Q: The target is a DUF2507 domain-containing protein from Bacillales: MKSSTGNDTAAEQLTVPAFGYELMRDILIPEILGKETPDILYWAGKHLARKFPLITFDEIVSFFHEAGWGTLTIKKEEKYRIEFELAGPIIGRQLEIGRESTFKLEAGFLAEQYRMQKKLITEAAEEVMKKAKKVRITVQWDQKDPSGE

The starting antibody Fv, numbered sequentially along each chain, is: VH: DVQLQESGPSLVKPSQTLSLTCSVTGDEVRWNFWSWIRKFPGNRLEYMGYVSLRGRTRYNPSLKSRISITRDTSKNQYYLDLNSVTTEDTATYYCANLARAYWGQGTLVTVSA VL: DIVLTQSPATLSVTPGNSVSLSCRASQSVIDNLHWYQQKSHESPRLLIKYASVRLSGIPSRFRGRGRGTRFRLSINSVETEDFGMYFCQQVYQMPLTFGGGTKLEIK

Co-folded model of the target and the binder:
């Protein structure tokens, strides 16, 4: 919902209809990019993470909300792996529409955020859970292959 | 070449509002998360909170009723307001982007009668 | 809040010798722990992120290790420029918290 606890100004809380977001993200972009859409969106997600580096999970959750990407929670956190759950009204609506391979953007974003944090080779994959109206995103890194040392 | 510079009064009286400005050059306030951190006498650091890309804020619960972080993207600045200060709010205040490791030089604010 | 306890509070060392600083968390932060250096009249300088990842431009004599609740920062062959305060910070959960610091000073 609307958050008044964040002290947002009215000028910074501009909204658009969900269909406008869906038109661009779920219809137009796949039409333009064609069969390469999943790979390009994964790379684009990594690029967005480099433009918007974040340090805490709380900041990542805030970014997801503000980008209209849904509500992100951690379901399991392990030494080399973290499992996220993505949910909320926009996610449920996207799954009803039958959005194909479209969560690669979010997966790439998370992969690169954790790669930048850990300096380790990091990849992510998403799994749609249609019955639950949720998306699982698993991010995994390999501490045997540090990217910074 | 990103620089953060805190500005504001160095002396504030008890019960007043402490107001600081962070001026940012070399990067855009609009497209980053920005934090305030303070260091008390005796070297204790406290994370105060952040403002997000769209102006959403998250605060340390210990300050939630007294703190406001805002921004003005047209001036490329963001701000700290801390209400109802006491002498225990005397500290050096830093603006920062923690993810990019940008820190201002800090400004000492003394709260005394 | 996650409490970070640093020890020792003060560490005296002759340049050229090596030291190790400890940080203990009141609950597991996994590897979500950063190390900062702060010299007098300067802002904090991030040295190590995520327990062991040295930032670009930080000398290799600085090394971090640890996981869970126990973390260490090692400085091999301390140089005169290394004296100052060292703080750990957890980034596991809000509110972010810092340790009380270790002062590294010349013996």
């Amino acid at each position: 919902m609307k958050s008044s606890t964040g002290n947002d100004t009215a000028a910074e809380q501009l909204t658009v209809p969900a269909f406008g977001y869906e038109l661009m993200r779920d219809i137009l972009i796949p039409e333009i990019l064609g069969k390469e859409t999943p790979d390009i969106l994964y790379w684009a997600g990594k690029h967005l993470a480099r433009k918007f580096p974040l340090i805490t999970f709380d900041e990542i959750v805030s970014f997801f909300h503000e980008a209209g990407w849904g509500t992100l929670t951690i379901k399991k956190e392990e030494k080399y792996r973290i499992e996220f759950e993505l949910a909320g009204p926009i996610i449920g609506r996207q799954l009803e529409i039958g959005r194909e391979s479209t969560f690669k953007l979010e997966a790439g974003f998370l992969a690169e955020q954790y790669r930048m944090q850990k300096k380790l080779i990091t990849e992510a994959a998403e799994e749609v859970m249609k019955k639950a109206k949720k998306v699982r995103i698993t991010v995994q890194w390999d501490q045997k292959d540090p990217s910074g040392e | 070449d990103v620089q953060l510079q805190e500005s504001g009064p160095s002396l504030v009286k008890p019960s007043q509002t402490l107001s600081l400005t962070c001026s940012v050059t070399g990067d855009e306030v609009r497209w980053n998360f920005w934090s305030w951190i303070r260091k008390f006498p005796g070297n204790r650091l406290e994370y105060m909170g952040y403002v997000s890309l769209r102006g959403r804020t998250r605060y340390n619960p210990s300050l939630k009723s007294r703190i406001s972080i805002t921004r003005d993207t047209s001036k490329n600045q963001y701000y700290l307001d801390l209400n109802s200060v006491t002498t225990e709010d005397t500290a050096t205040y830093y603006c920062a982007n923690l993810a990019r490791a940008y820190w201002g030089q800090g400004t000492l604010v003394t709260v005394s009668a | 809040d996650i409490v970070l306890t640093q020890s020792p509070a003060t560490l005296s060392v002759t340049p050229g010798n090596s030291v190790s600083l400890s940080c203990r968390a009141s609950q597991s932060v996994i590897d979500n722990l950063h190390w900062y250096q702060q010299k007098s009249h300067e802002s904090p300088r991030l040295l190590i992120k995520y327990a062991s990842v040295r930032l670009s431009g930080i000398p290799s004599r600085f090394r971090g290790r640890g996981r869970g609740t126990r973390f260490r920062l090692s400085i091999n062959s301390v140089e005169t420029e290394d004296f100052g305060m060292y703080f750990c910070q957890q980034v596991y959960q809000m509110p972010l918290t810092f340790g009380g610091g270790t002062k590294l000073e010349i013996k």

A: Every structure and outcome here comes from computational prediction, with nothing measured in a lab.

Q: What does heavy F33Y with light Y50F do?

A: The pair gives a predicted gain and becomes the reference. In CDR-H1, heavy Phe33 lies against the target's Leu54, Glu59 and Ser62. Tyrosine keeps those contacts, reaches Phe63, and hydrogen bonds to Ser62 and the backbone of Glu59 and Phe63. In CDR-L2, light Phe50 gives up the tyrosine's hydrogen bond to the backbone of target Ile55 and packs against that residue instead, still touching Gln117 and Lys118. Each ring plausibly suits its surroundings better, but their contributions can't be separated.

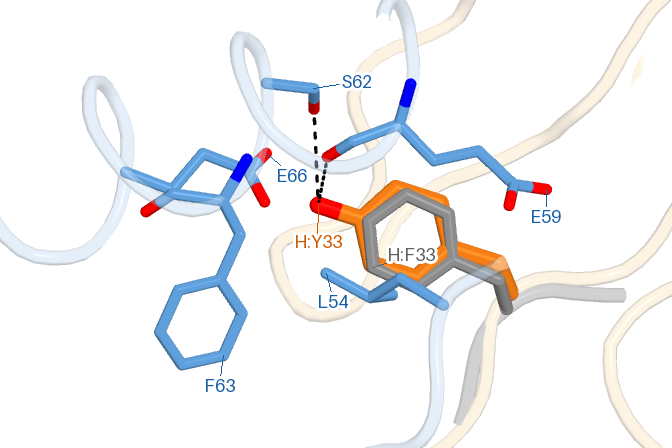
Heavy F33Y near target Leu54, Glu59, Ser62, Phe63 and Glu66, with the old side chain gray, the new one orange and the target's residues blue. Here and below, any dashes link polar atoms that lie close in one sampled model; some don't hold up in repeat predictions, and the text doesn't count them.

Q: How does heavy R100D fare?

A: It ranks worse, so the reference stays. Heavy Arg100, in CDR-H3, hydrogen bonds to the backbone of target Lys51 and rests on Pro53. Aspartate loses the bond and only grazes the proline, while heavy Leu53 and Ala99 lose contact with target Phe52 and Pro53, respectively. It is probably too short, and it cannot donate a hydrogen bond to a backbone carbonyl as arginine can.

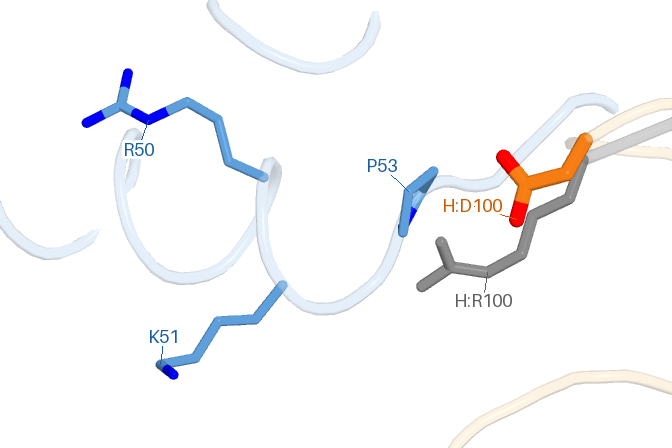
Heavy R100D beside target Arg50, Lys51 and Pro53.

Q: What about heavy L53Y/R56I, both in CDR-H2?

A: That is a large predicted loss, and neither edit is kept. In the reference, heavy Leu53 makes a hydrophobic contact with target Phe52 and Phe63, and heavy Arg56 lies against Glu66. The variant has no reliable modelled pose, so its contacts can't tell us which edit is responsible.

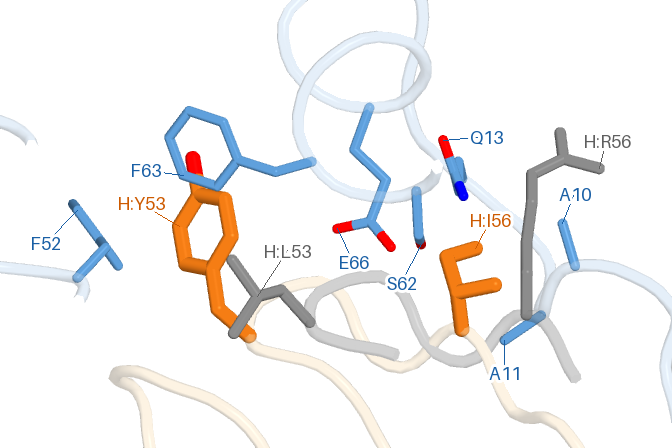
Heavy L53Y/R56I with target residues including Gln13, Phe52, Phe63 and Glu66.

Q: And heavy R54L, in the same loop?

A: Predicted affinity is higher, and this becomes the reference. Heavy Arg54 hydrogen bonds to the backbone of target Leu14 and lies against Glu66. Leucine drops the Leu14 bond but keeps the packing, and the backbones of heavy residues 53 and 54 now both hydrogen bond to Glu66. Heavy Tyr50 also regains a contact with target Glu59. The loop seems to seat better on the helix, with no need for a positive charge at this position.

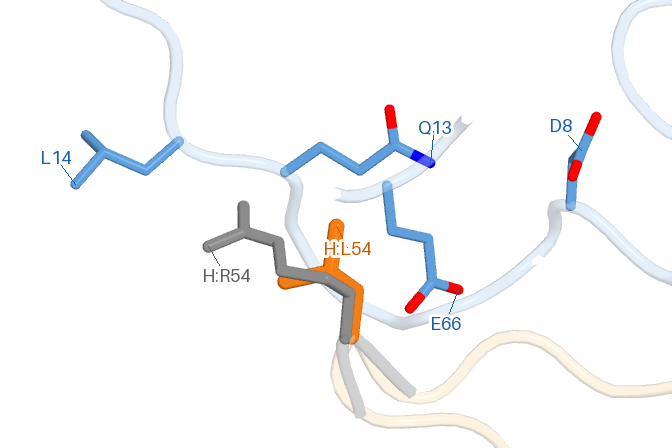
Heavy R54L near target Asp8, Gln13, Leu14 and Glu66.

Q: What happens with heavy Y50H?

A: It ranks far worse and is dropped. Heavy Tyr50, in CDR-H2, hydrogen bonds to target Asp58 and leans on Glu59, whereas histidine makes no consistent target contact. Heavy Tyr33 also loses its bond to target Ser62, and light Phe50 its packing on Ile55. The smaller ring probably can't span the gap, and the effect appears to spread across the interface.

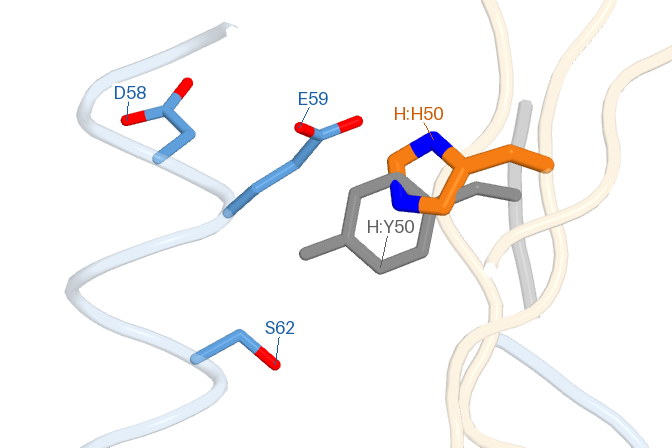
Heavy Y50H facing target Asp58, Glu59 and Ser62.

Q: How does light L96F compare?

A: Predicted binding is essentially unchanged, so leucine stays. Light Leu96, in CDR-L3, touches target Thr56. Phenylalanine touches both Thr56 and Asp58, but light Met94 loses its own contact with Asp58. The bigger side chain seems just to take over a neighbor's job.

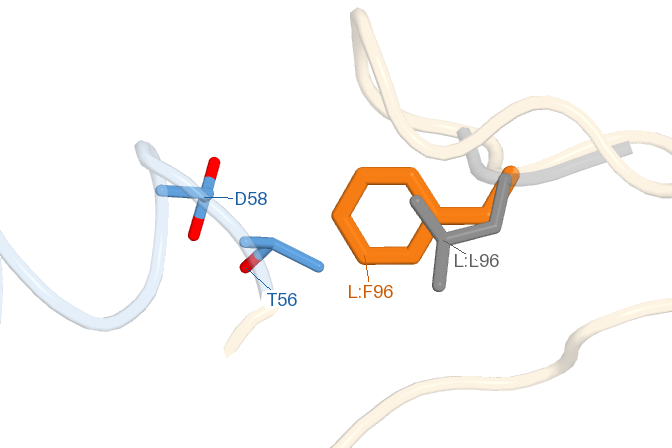
Light L96F beside target Thr56 and Asp58.

Q: What comes of heavy R100F with light V53S?

A: The variant badly underperforms in silico and is set aside. Phenylalanine can't make heavy Arg100's side-chain hydrogen bond to the target's Lys51 backbone. In CDR-L2, serine offers less nonpolar surface than light Val53, which lies along target Lys118 and Lys119. Either could matter, but the predicted pose is too uncertain to show new contacts.

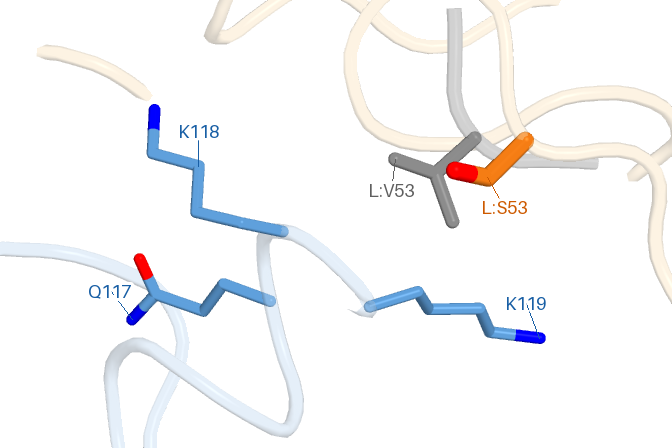
Light V53S near target Gln117, Lys118 and Lys119.

Q: And heavy R56K/R58K, in CDR-H2?

A: It ranks about level with the reference, which stays. Heavy Arg56 by now hydrogen bonds to target Gln13 and His65 as well as touching Glu66, while lysine only brushes Gln13 and Glu66. Heavy Lys58 preserves the arginine's salt bridge to target Asp58. This suggests that Arg56's hydrogen bonds are dispensable and that either positive residue can serve at heavy 58.

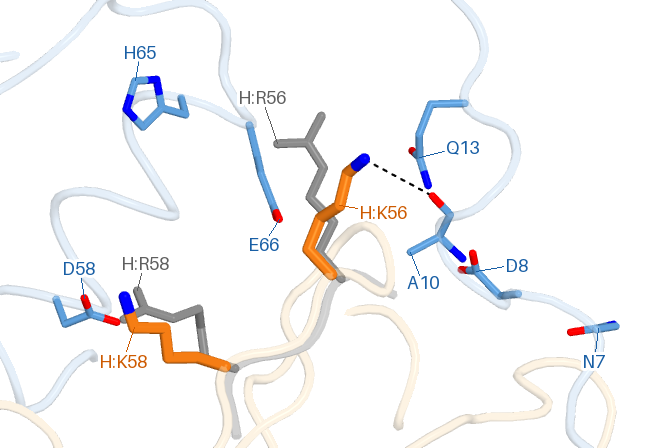
Heavy R56K/R58K with target residues including Gln13, Asp58, His65 and Glu66.

Q: What is the result of heavy L53V/R100A?

A: Predicted affinity is much lower, and the edits are discarded. Both shorten side chains that reach one stretch of the target: heavy Leu53 meets Phe52 and Phe63, and heavy Arg100 meets Lys51 and Pro53. Lost reach is a reasonable guess, though without a dependable pose neither edit can be singled out.

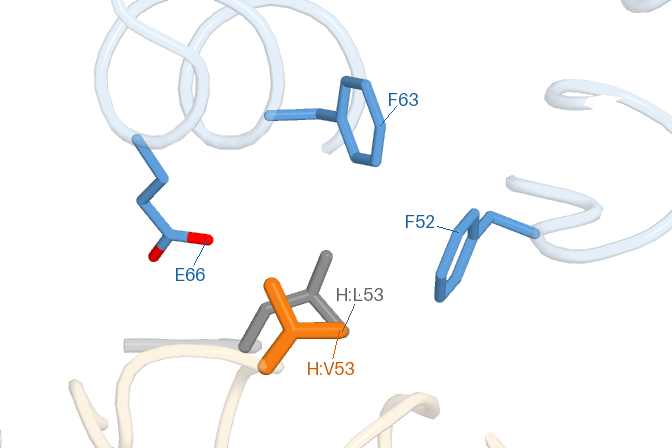
Heavy L53V near target Phe52, Phe63 and Glu66.

Q: How about heavy R58L/A99I?

A: The predicted loss is large, so the reference holds. Leucine cannot form heavy Arg58's salt bridge with target Asp58. Heavy Ala99, in CDR-H3, nestles against target Pro53, Leu54 and Ile55, where isoleucine may be too bulky. Both are inferences from the reference, since the variant can't be placed with confidence.

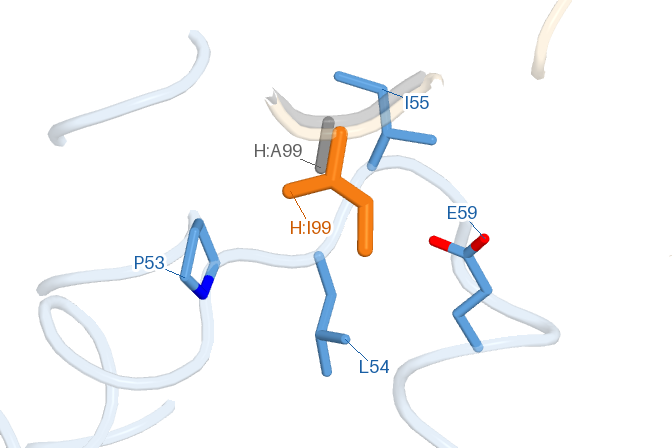
Heavy A99I, laid onto the reference pose, near target Pro53, Leu54, Ile55 and Glu59.

Q: What does heavy S52H with light N32H give?

A: Predicted binding is far weaker, and neither edit stays. Heavy Ser52, in CDR-H2, hydrogen bonds to target Glu66, while light Asn32, in CDR-L1, only skims Glu77. A histidine ring might crowd the serine's spot, but no trustworthy pose emerges to confirm that or to clear the light edit.

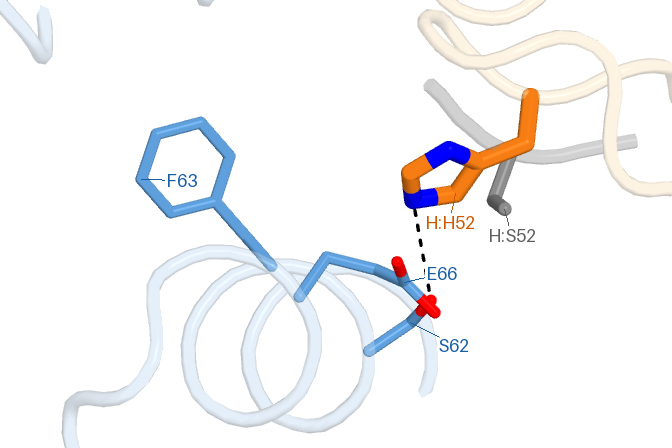
Heavy S52H beside target Ser62, Phe63 and Glu66.

Q: And heavy Y50D/L53Y?

A: It underperforms in silico and isn't carried forward. Heavy Asp50 loses the tyrosine's bond to target Asp58 and puts a negative charge next to Glu59. Heavy Tyr53 still packs against target Phe52 and Phe63 and hydrogen bonds to Glu66, so that ring can fit, at least in the shifted pose this variant adopts. Heavy Arg56 and Arg58 gain salt bridges to target Glu66 and Glu59, respectively, but heavy Tyr33 loses its bonds to Ser62 and Phe63. Losing Tyr50 is a likely cause, given Y50H, although this pair doesn't isolate it.

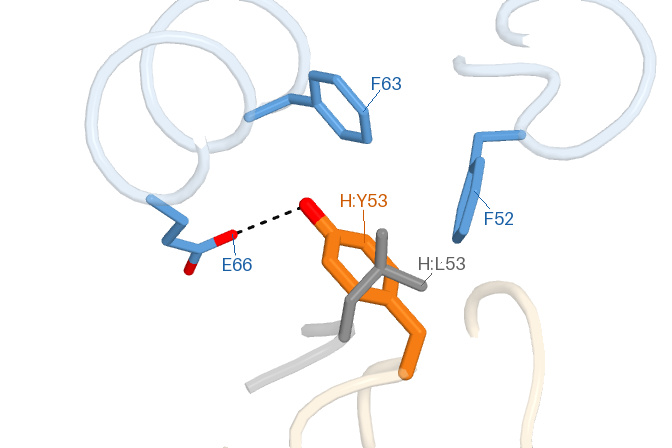
Heavy L53Y against target Phe52, Phe63 and Glu66.

Q: How does heavy R56P/R100I do?

A: It ranks much worse and is dropped. Heavy Pro56 loses the bonds to target Gln13 and His65 and hardly reaches Gln13 or Glu66. Heavy Ile100 still touches target Pro53 but has no bond to Lys51, and heavy Leu53's backbone lets go of Glu66. Since Lys56 loses the same bonds at no apparent cost, the likelier causes are proline constraining the loop, the missing Arg100, or both.

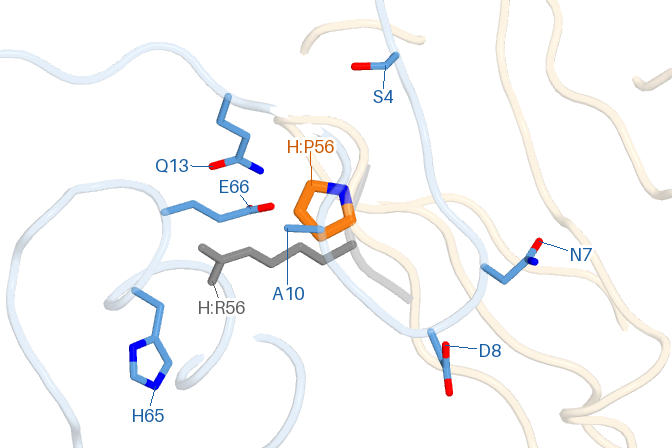
Heavy R56P among target residues including Gln13, His65 and Glu66.

Q: What about heavy R56N with light Y92R?

A: This outperforms the reference in silico and replaces it. Heavy Asn56 trades the arginine's bonds to target Gln13 and His65 for a hydrogen bond to Glu66, which the rest of the loop already grips. In CDR-L3, light Tyr92 has only glancing contact with target Glu77, whereas arginine forms a salt bridge with it. Both suit an acidic partner, and either or both may account for the gain.

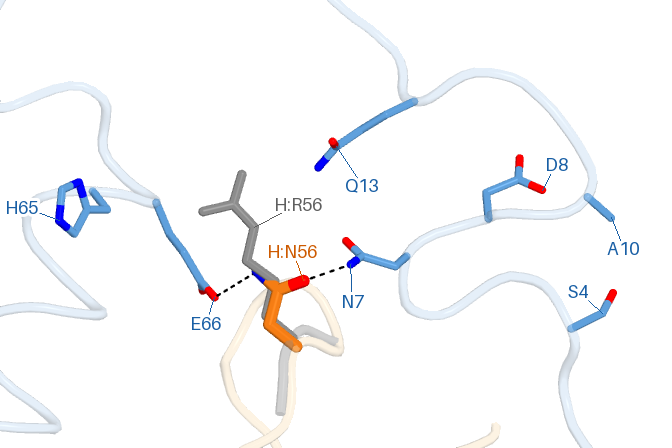
Heavy R56N among target residues including Gln13, His65 and Glu66.

Q: Which design is best overall?

A: The one carrying heavy F33Y/R54L/R56N and light Y50F/Y92R. It ranks far better than the start and has a confidently predicted interface: VH: DVQLQESGPSLVKPSQTLSLTCSVTGDEVRWNYWSWIRKFPGNRLEYMGYVSLLGNTRYNPSLKSRISITRDTSKNQYYLDLNSVTTEDTATYYCANLARAYWGQGTLVTVSA VL: DIVLTQSPATLSVTPGNSVSLSCRASQSVIDNLHWYQQKSHESPRLLIKFASVRLSGIPSRFRGRGRGTRFRLSINSVETEDFGMYFCQQVRQMPLTFGGGTKLEIK

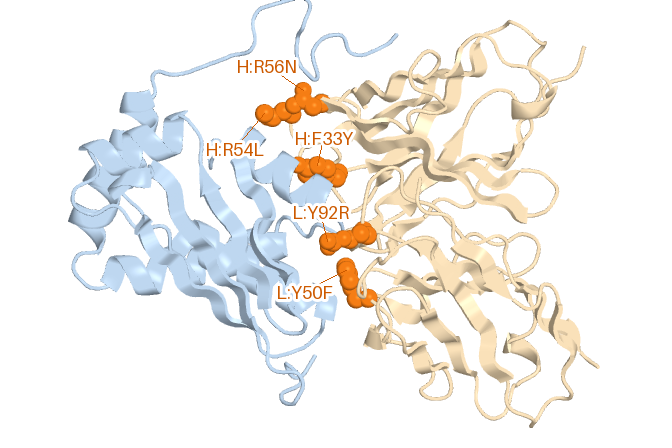
The whole final complex, with the target pale blue, the binder pale orange and the side chains that differ from the start as orange spheres.

Q: What does this target want from a binder?

A: The predictions favor polar partners along its acidic helix. Tyrosines at heavy 33 and 50 bond to target Ser62 and Asp58, and arginine or lysine at heavy 58 pairs with Asp58. Target Glu66 is held by heavy Ser52, Asn56 and the backbone of Leu53 and Leu54, with leucine preferred over arginine at heavy 54.

The target's stretch from Lys51 to Ile55 is met by nonpolar packing from heavy Trp31, Leu53 and Ala99 and light Phe50, plus heavy Arg100's reach to the backbone. At the edges, the best design matches charges, pairing light Arg92 with target Glu77 and light Asp31 with Lys118.

The clearest things to avoid are replacing heavy Tyr50 or Arg100, since every variant that does so ranks worse. Extra bulk at heavy 52 or 99, a shorter residue at heavy 53, proline at heavy 56 and an uncharged heavy 58 are also suspect, though each appears only alongside another edit.